The target was the anti-sigma factor antagonist from Eubacteriales, possibly a single domain of it.

Target sequence: MECEYQIKGTTLRIFLPQELDHHVSARLREEADLMVETHFIRTIIFDFSGTDWMDSSGIGVILGRYKNMKLSGGHVYAVHLNERMKKIFAMSGMEHLMEEE

Starting nanobody (the binder), numbered sequentially along the chain: QVQLQESGGGLVQPGGSLRLSCAASGSISRFDDMGWYRQPPGKQREWVATIFRSGGPYYADSVKGRFAISRDNAKNTVYLQMNDLKPEDTAVYYCNADKGPRSSWGQGTQVTVSS

This is the structural model for those sequences.
Amino acid sequence: MECEYQIKGTTLRIFLPQELDHHVSARLREEADLMVETHFIRTIIFDFSGTDWMDSSGIGVILGRYKNMKLSGGHVYAVHLNERMKKIFAMSGMEHLMEEE
Amino acid sequence: QVQLQESGGGLVQPGGSLRLSCAASGSISRFDDMGWYRQPPGKQREWVATIFRSGGPYYADSVKGRFAISRDNAKNTVYLQMNDLKPEDTAVYYCNADKGPRSSWGQGTQVTVSS
Repeated sequence: MECEYQIKGTTLRIFLPQELDHHVSARLREEADLMVETHFIRTIIFDFSGTDWMDSSGIGVILGRYKNMKLSGGHVYAVHLNERMKKIFAMSGMEHLMEEE
Repeated sequence: QVQLQESGGGLVQPGGSLRLSCAASGSISRFDDMGWYRQPPGKQREWVATIFRSGGPYYADSVKGRFAISRDNAKNTVYLQMNDLKPEDTAVYYCNADKGPRSSWGQGTQVTVSS
């Protein structure tokens, strides 16, 4: 039920768990922010390949990382979304973050 | 071209409150979200709060429980109620409106929290 992290150069890939709830989101926020600062990350990739569900806390943590990365010229992408996750992104105004790999 | 104008900044004592307003020159319902950022002295601009077209506000951890964002579509205005203000909240506050990757910004309003 925890995220897995992979850093390659200035790219942080975050493998999200099956459910992205408020407990996971709080930990994700703390860990991702620390990694961005300490590894000079310019790109975050949220990998949804294992994710089937998320709530408003999950939306918030992704949104916050996107808003801050955008300010510094960085990028945030979401990949491997199933159809349910794509609908949530569209309703939340985050559809432009979706990318195919 | 939608223009954004902030107001309501000023000088306030620690523990005090301020309410910021962001008036848009056109319909705010066309944006995916609107929000507030701030730039403290000598620091980079940072995200503070966002509200979506249909509600659902989100906040930076540093302001949760103290700040509240709201919107009035009829007046094309977004508000930031700031309570229990701290010296660390001193910054120029900027209104923002996003549509996908495109952003619109106000000119900013100064908030100073000092005894």

All structures described here, and every gain or loss in binding, were computed rather than measured.

## Design 1: F52N and Y58Q

Two aromatic residues in the binder's CDR2 were replaced with amides. F52 had rested against target L63 and S92, and Y58 against target S56, I59 and L63. The model suggested that F52N and Y58Q together left affinity far lower than before. No reliable pose emerged. Smaller, polar side chains probably covered the hydrophobic I59 and L63 poorly, although the two effects could not be separated. The starting nanobody remained the working design.

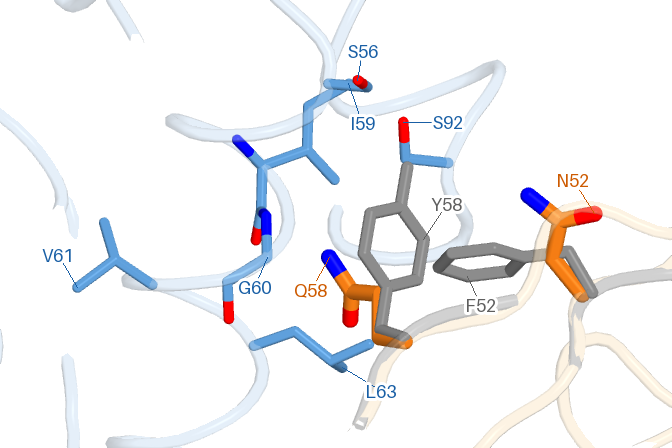
F52N and Y58Q near target S56, I59, L63 and S92, with old side chains in gray, new ones in orange and target residues in blue. In every panel, a dashed line is a polar contact in that particular model; the text counts only contacts that most of the models share.

## Design 2: D33E

In CDR1, binder D33 formed a salt bridge with target K67, and D33E lengthened the side chain while keeping its charge. In predicted binding, this was a regression from the working design. The complex could not be modelled with confidence. In this sequence context, the extra methylene may have put the carboxylate in an awkward position, and the mutation was set aside.

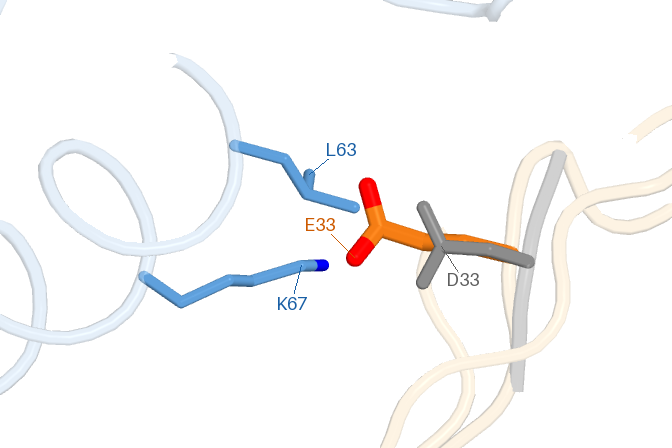
D33E beside target L63 and K67.

## Design 3: D33Q and D98Y

This design neutralized two binder aspartates: D33, paired with target K67, and D98 in CDR3, paired with target K67 and K70. The computed effect on binding was strongly negative, and the binder's placement became uncertain. Neither glutamine nor tyrosine can form a salt bridge here, so the lysines presumably lacked compensating charge. Both aspartates were retained.

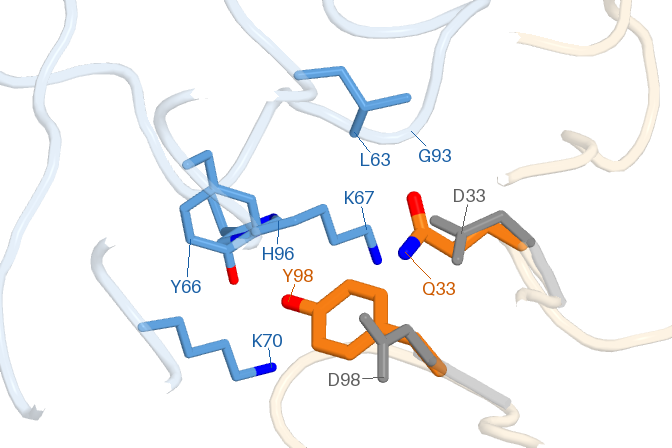
D33Q and D98Y near target Y66, K67, K70 and H96.

## Design 4: S54N and G56A

S54N and G56A altered two CDR2 residues that made no consistent contact with the target. With these mutations, predicted binding went up, and this became the working design. Binder N54 formed a hydrogen bond to the backbone of target M91, whereas A56 still had no lasting contact. The longer amide plausibly reached a group that serine could not, but alanine may also have stiffened the loop, and neither mutation was tested alone.

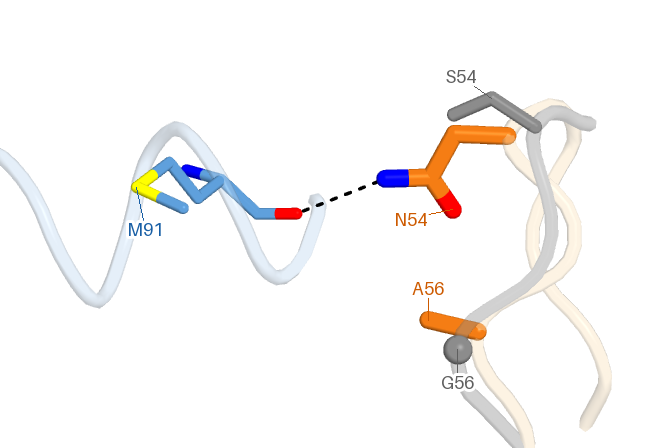
S54N and G56A with target M91.

## Design 5: Y58L

In the new working design, binder Y58 lay against target I59 and L63 and was hydrogen-bonded to target S92. Y58L substituted an aliphatic side chain. According to the model, it left affinity much lower, with no dependable pose, and it was discarded. Leucine has neither the flat ring nor the hydroxyl, which suggested that hydrophobicity alone was insufficient at this position.

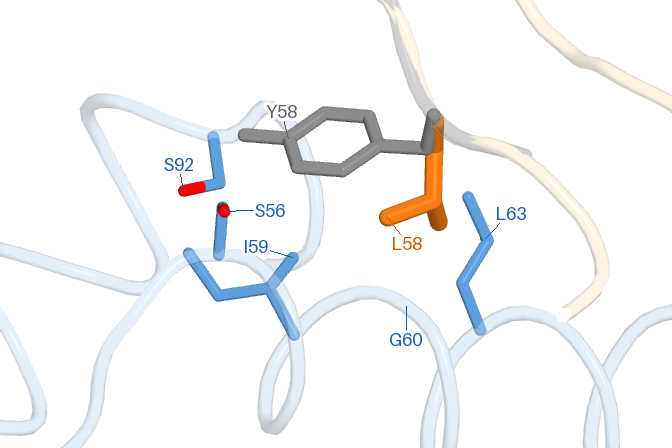
Y58L near target I59, L63 and S92.

## Design 6: F52Y and S103D

F52Y added a hydroxyl to the binder ring that contacted target L63, S92 and G93, while S103D acidified a CDR3 residue that only grazed target K70. The pair was predicted to bind far less well than the working design and was not kept. No convincing complex was obtained. The hydroxyl may have crowded the target surface, or the new charge may have disturbed CDR3.

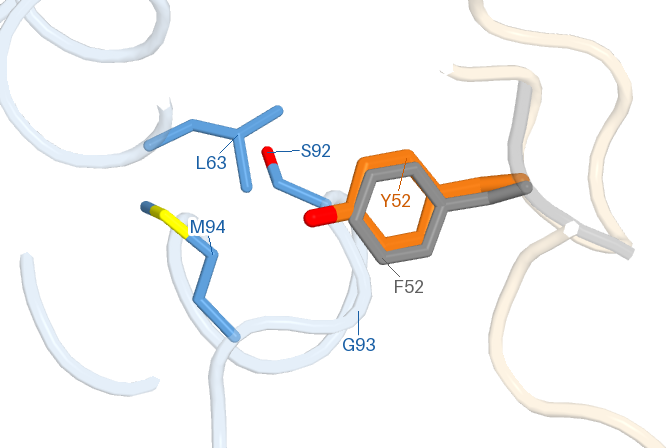
F52Y near target L63, S92, G93 and M94.

## Design 7: D33W and Y58I

D33W put a bulky indole in place of the binder's partner for target K67, and Y58I replaced the tyrosine that engaged target I59, L63 and S92. Their effect on modelled binding was sharply negative, and the working design stood. Without a trustworthy pose, the explanation rested on chemistry: a complementary charge and an aromatic contact had been removed at once, and either loss could have sufficed.

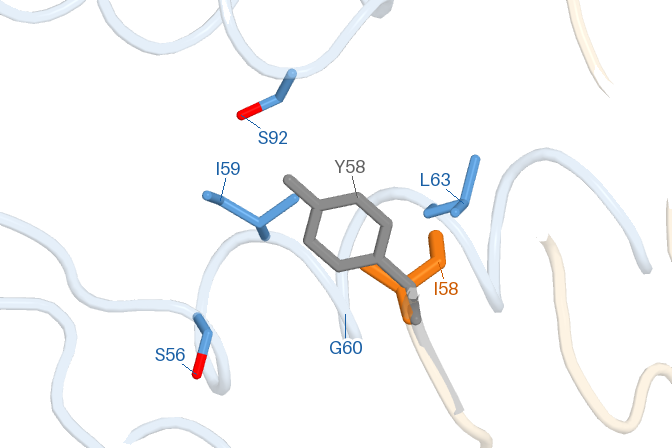
Y58I near target I59, L63 and S92.

## Design 8: D33Y and P101L

Binder D33, salt-bridged to target K67, became tyrosine, and P101, a CDR3 residue in marginal contact with target K70, became leucine. Predicted binding fell steeply, so the pair was dropped. The model did not settle on a pose. Loss of the acid facing K67 was a plausible cause, but the contribution of P101L could not be read from this design.

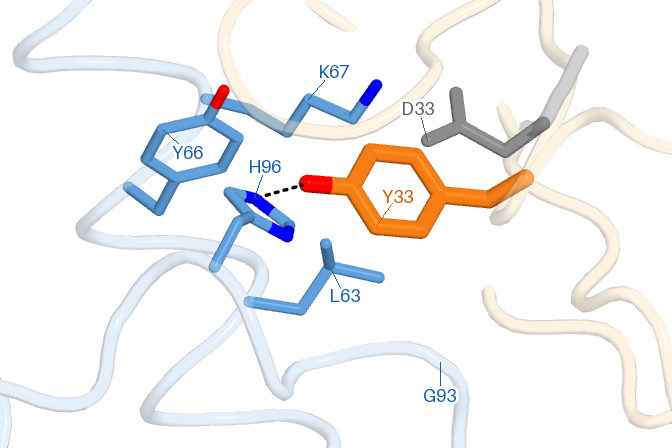
D33Y near target Y66, K67 and H96.

## Design 9: Y58F

Y58F preserved the binder ring that lay on target I59 and L63 and removed only the hydroxyl, the likely source of the hydrogen bond to target S92. The model put affinity far below that of the working design, and gave no reliable pose. Together with Y58L, this implied that the hydroxyl was important, perhaps because it fixed the ring at the edge of the hydrophobic patch. Y58 was kept.

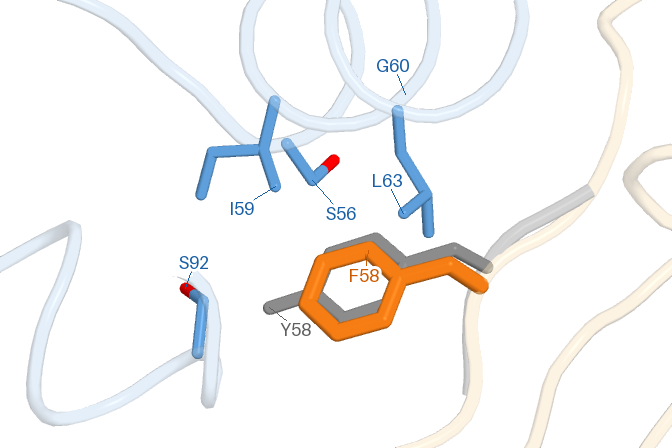
Y58F near target I59, L63 and S92.

## Design 10: F52H and D98N

F52H placed a smaller, more polar ring where the binder met target L63, S92 and G93. D98N removed the charge that paired with target K67 and K70 while conserving shape. In the predictions this was a large regression, and neither mutation was adopted. The binding geometry was unresolved, and poorer nonpolar packing, lost salt bridges or both could have been responsible.

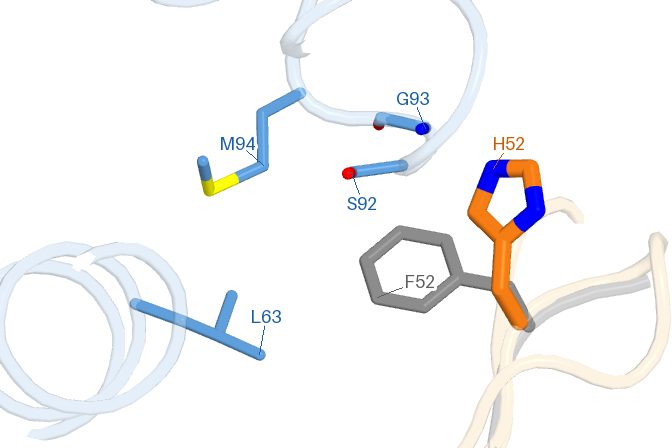
F52H near target L63, S92, G93 and M94.

## Design 11: D33T and T50D

These mutations in effect moved an acid from binder position 33, where it paired with target K67, to position 50 in CDR2, where threonine had touched target L63. The computed effect on binding was heavily negative, leaving the working design unchanged. No credible pose was found. Net charge was conserved, so its location probably mattered, and a carboxylate beside leucine would be costly to bury.

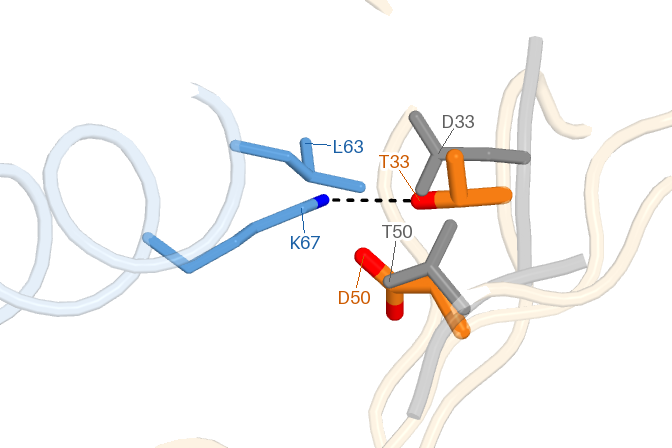
D33T and T50D near target L63 and K67.

## Design 12: F52Y and D98G

F52Y again modified the binder's contact with target L63, S92 and G93, this time alongside D98G, which deleted the side chain bridging target K67 and K70. Predicted binding dropped markedly, the pose was uncertain, and the pair was rejected. Tyrosine at position 52 had now fared badly in two combinations, but the missing charge and added flexibility in CDR3 could equally have explained this result.

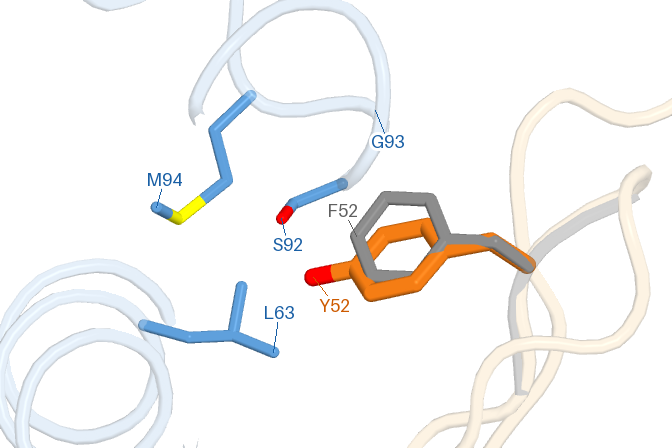
F52Y beside target L63, S92, G93 and M94.

## Design 13: Y58R and G100L

Y58R brought a positive charge to the binder position facing target I59, L63 and S92. G100L added a side chain to a CDR3 glycine whose backbone was hydrogen-bonded to target K70. The model suggested much lower affinity than before, and neither mutation was carried forward. It offered no firm placement of the binder. Arginine was probably a poor substitute for the phenol, and leucine may have restricted a backbone shape available to glycine.

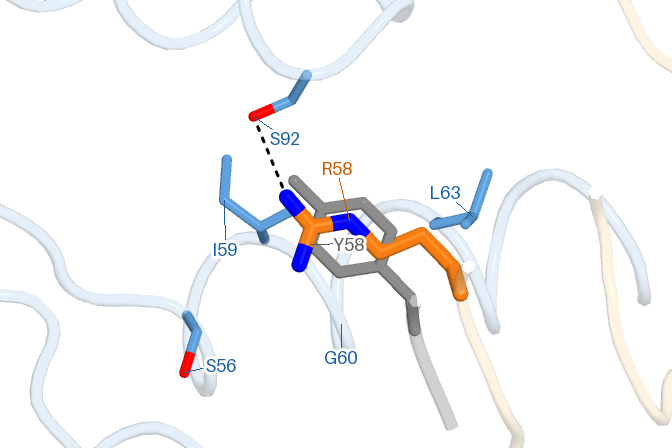
Y58R near target I59, L63 and S92.

## Design 14: D33E and P101L

Two previously tried mutations were combined: D33E, at the binder's salt bridge to target K67, and P101L, at its faint contact with target K70. Predicted binding improved on the working design, which this one replaced.

The pose shifted. Binder E33 formed salt bridges with both target K67 and K70, hydrogen-bonded to target Y66 and H96, and packed against Y66. Binder L101 merely brushed H75 and Y77 in the target's strands. Elsewhere, binder D32 gained contact with target H96, and binder Y37 and T50 gained hydrogen bonds to target K70 and K67, respectively. Binder Y37 no longer packed on K67, and W47 lost its contacts with target G64 and N68.

Glutamate's reach appeared to suit this polar cluster, yet D33E alone had been unfavorable in the starting nanobody. Removing the proline, the intervening CDR2 mutations, or both may have made the new pose accessible, so the gain could not be assigned to either mutation alone.

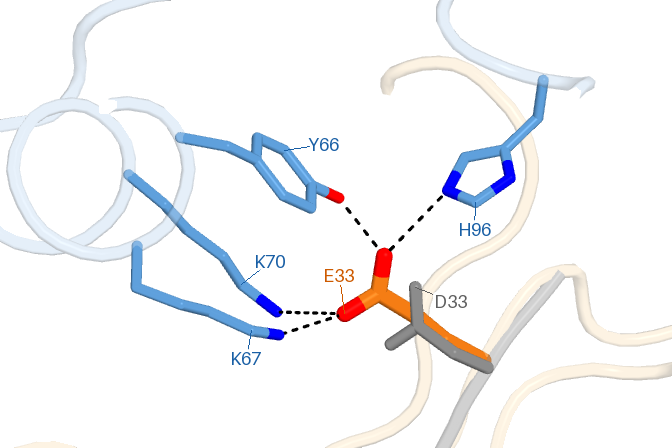
D33E with target Y66, K67, K70 and H96.

## Design 15: E33T and D98Q

E33T removed the binder glutamate that engaged target Y66, K67, K70 and H96, and D98Q neutralized the aspartate now paired only with target K70. The effect on predicted binding was strongly negative, and both acids were retained. The binder adopted a different pose, in which T33 and Q98 lay against target H75 and T33 also hydrogen-bonded to it. The acids had apparently helped hold the binder over the lysine-bearing helix.

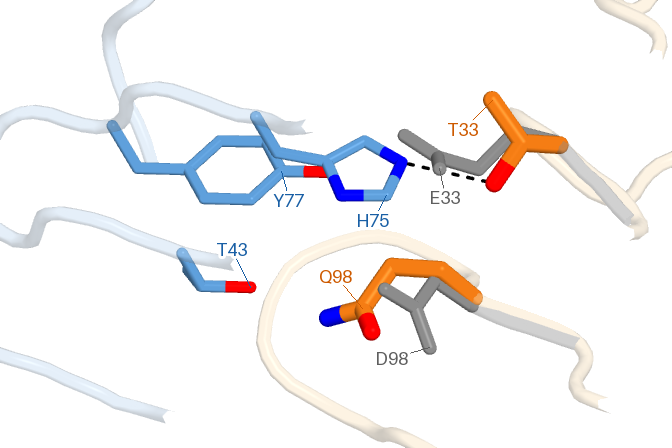
E33T and D98Q near target T43, H75 and Y77.

## Design 16: F52L and N96D

Binder F52, by now in contact with target L63, G93, M94 and H96, became leucine, and binder N96, hydrogen-bonded to target K70, became aspartate. Computed binding went down substantially, with no reliable pose, and the working design was unchanged. Leucine may have filled the site less completely than the ring. An acid near K70 might seem favorable, but it could have been repelled by binder E33 and D98, which already shared that lysine.

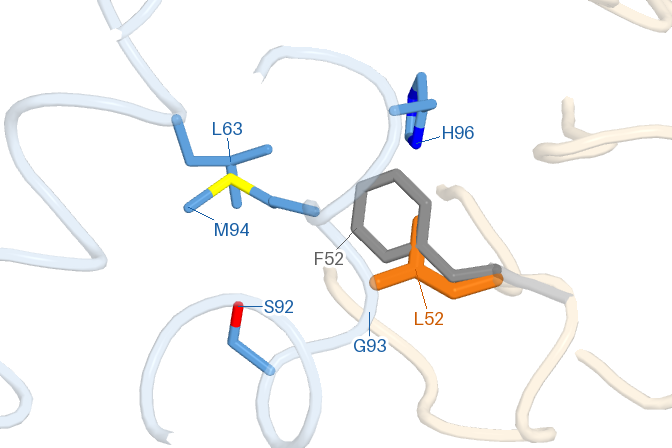
F52L near target L63, G93, M94 and H96.

## Design 17: P57T

P57T replaced a CDR2 proline in the binder that had no persistent contact with the target. The model suggested that it left affinity higher than before, and it entered the working design. T57 likewise made no steady contact, so the interface did not explain the gain. Releasing proline's backbone constraint may have helped the loop position the neighboring Y58.

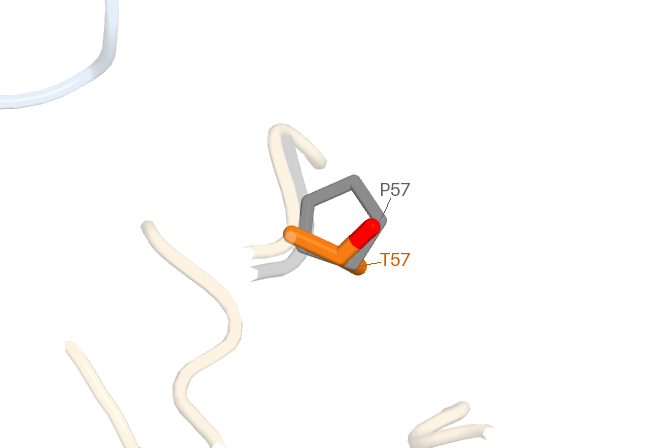
P57T, with no target residue close enough to be drawn.

## Design 18: E33N

E33N substituted a shorter, neutral amide for the binder glutamate contacting target Y66, K67, K70 and H96. Predicted binding fell far below that of the working design, and the mutation was not kept. N33 made only a hydrogen bond to target K67. The pose shifted, undoing the contacts that binder D32, Y37 and T50 had gained in design 14 and restoring the earlier ones of Y37 and W47. Charge and reach at position 33 therefore seemed to support the wider arrangement.

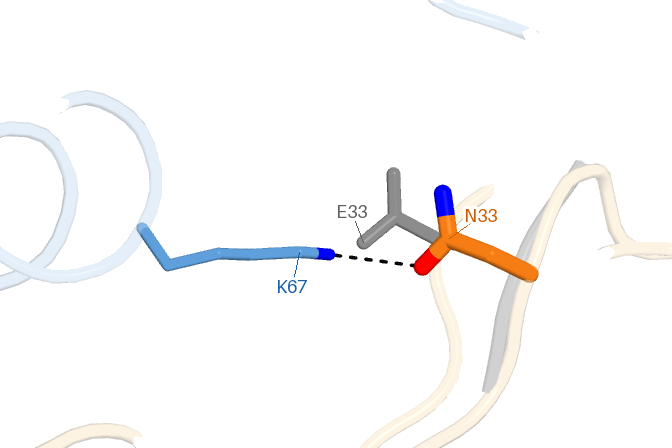
E33N with target K67.

## The resulting design and the target's preferences

Design 17 was the best overall, carrying D33E, S54N, G56A, P57T and P101L. It was predicted to bind far better than the starting nanobody, and its interface was modelled with confidence.

Final sequence: QVQLQESGGGLVQPGGSLRLSCAASGSISRFDEMGWYRQPPGKQREWVATIFRNGATYYADSVKGRFAISRDNAKNTVYLQMNDLKPEDTAVYYCNADKGLRSSWGQGTQVTVSS

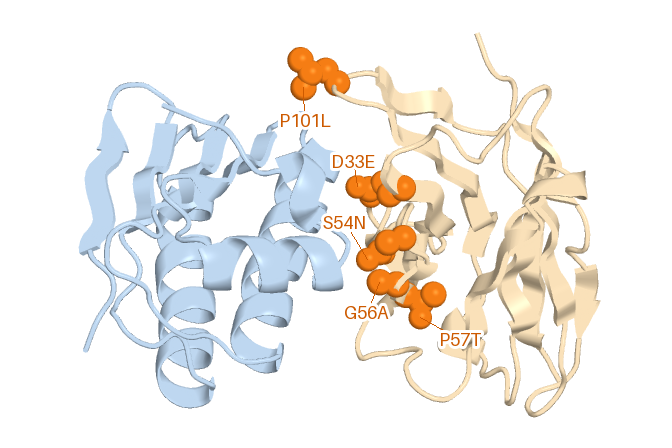
The whole final complex, with the target in pale blue, the binder in pale orange and side chains that differ from the start as orange spheres.

The predictions favored a binder that met two features of a largely helical surface. The first was the polar cluster of target Y66, K67, K70 and H96. It was best served by glutamate at binder position 33, in the context of the other retained mutations, and by aspartate at 98, with hydrogen bonds from binder Y37, T50 and N96. The second was the mostly nonpolar patch around target I59, L63 and M94. This favored phenylalanine at binder position 52 and tyrosine at 58, whose hydroxyl could reach the backbone of target S92. At the margins, binder N54 bonded to the backbone of target A90 and M91, while framework residues Y37 and R45 covered target L71, and W47 covered target L63 and K67.

The predictions argued against neutral residues at binder position 33 and against replacing Y58, even with phenylalanine. Replacing F52 or D98, or adding acids at 50, 96 or 103, also fared badly, although only in paired mutations. What they favored was keeping the aromatic and acidic anchors while varying nearby loop positions that initially had little contact with the target.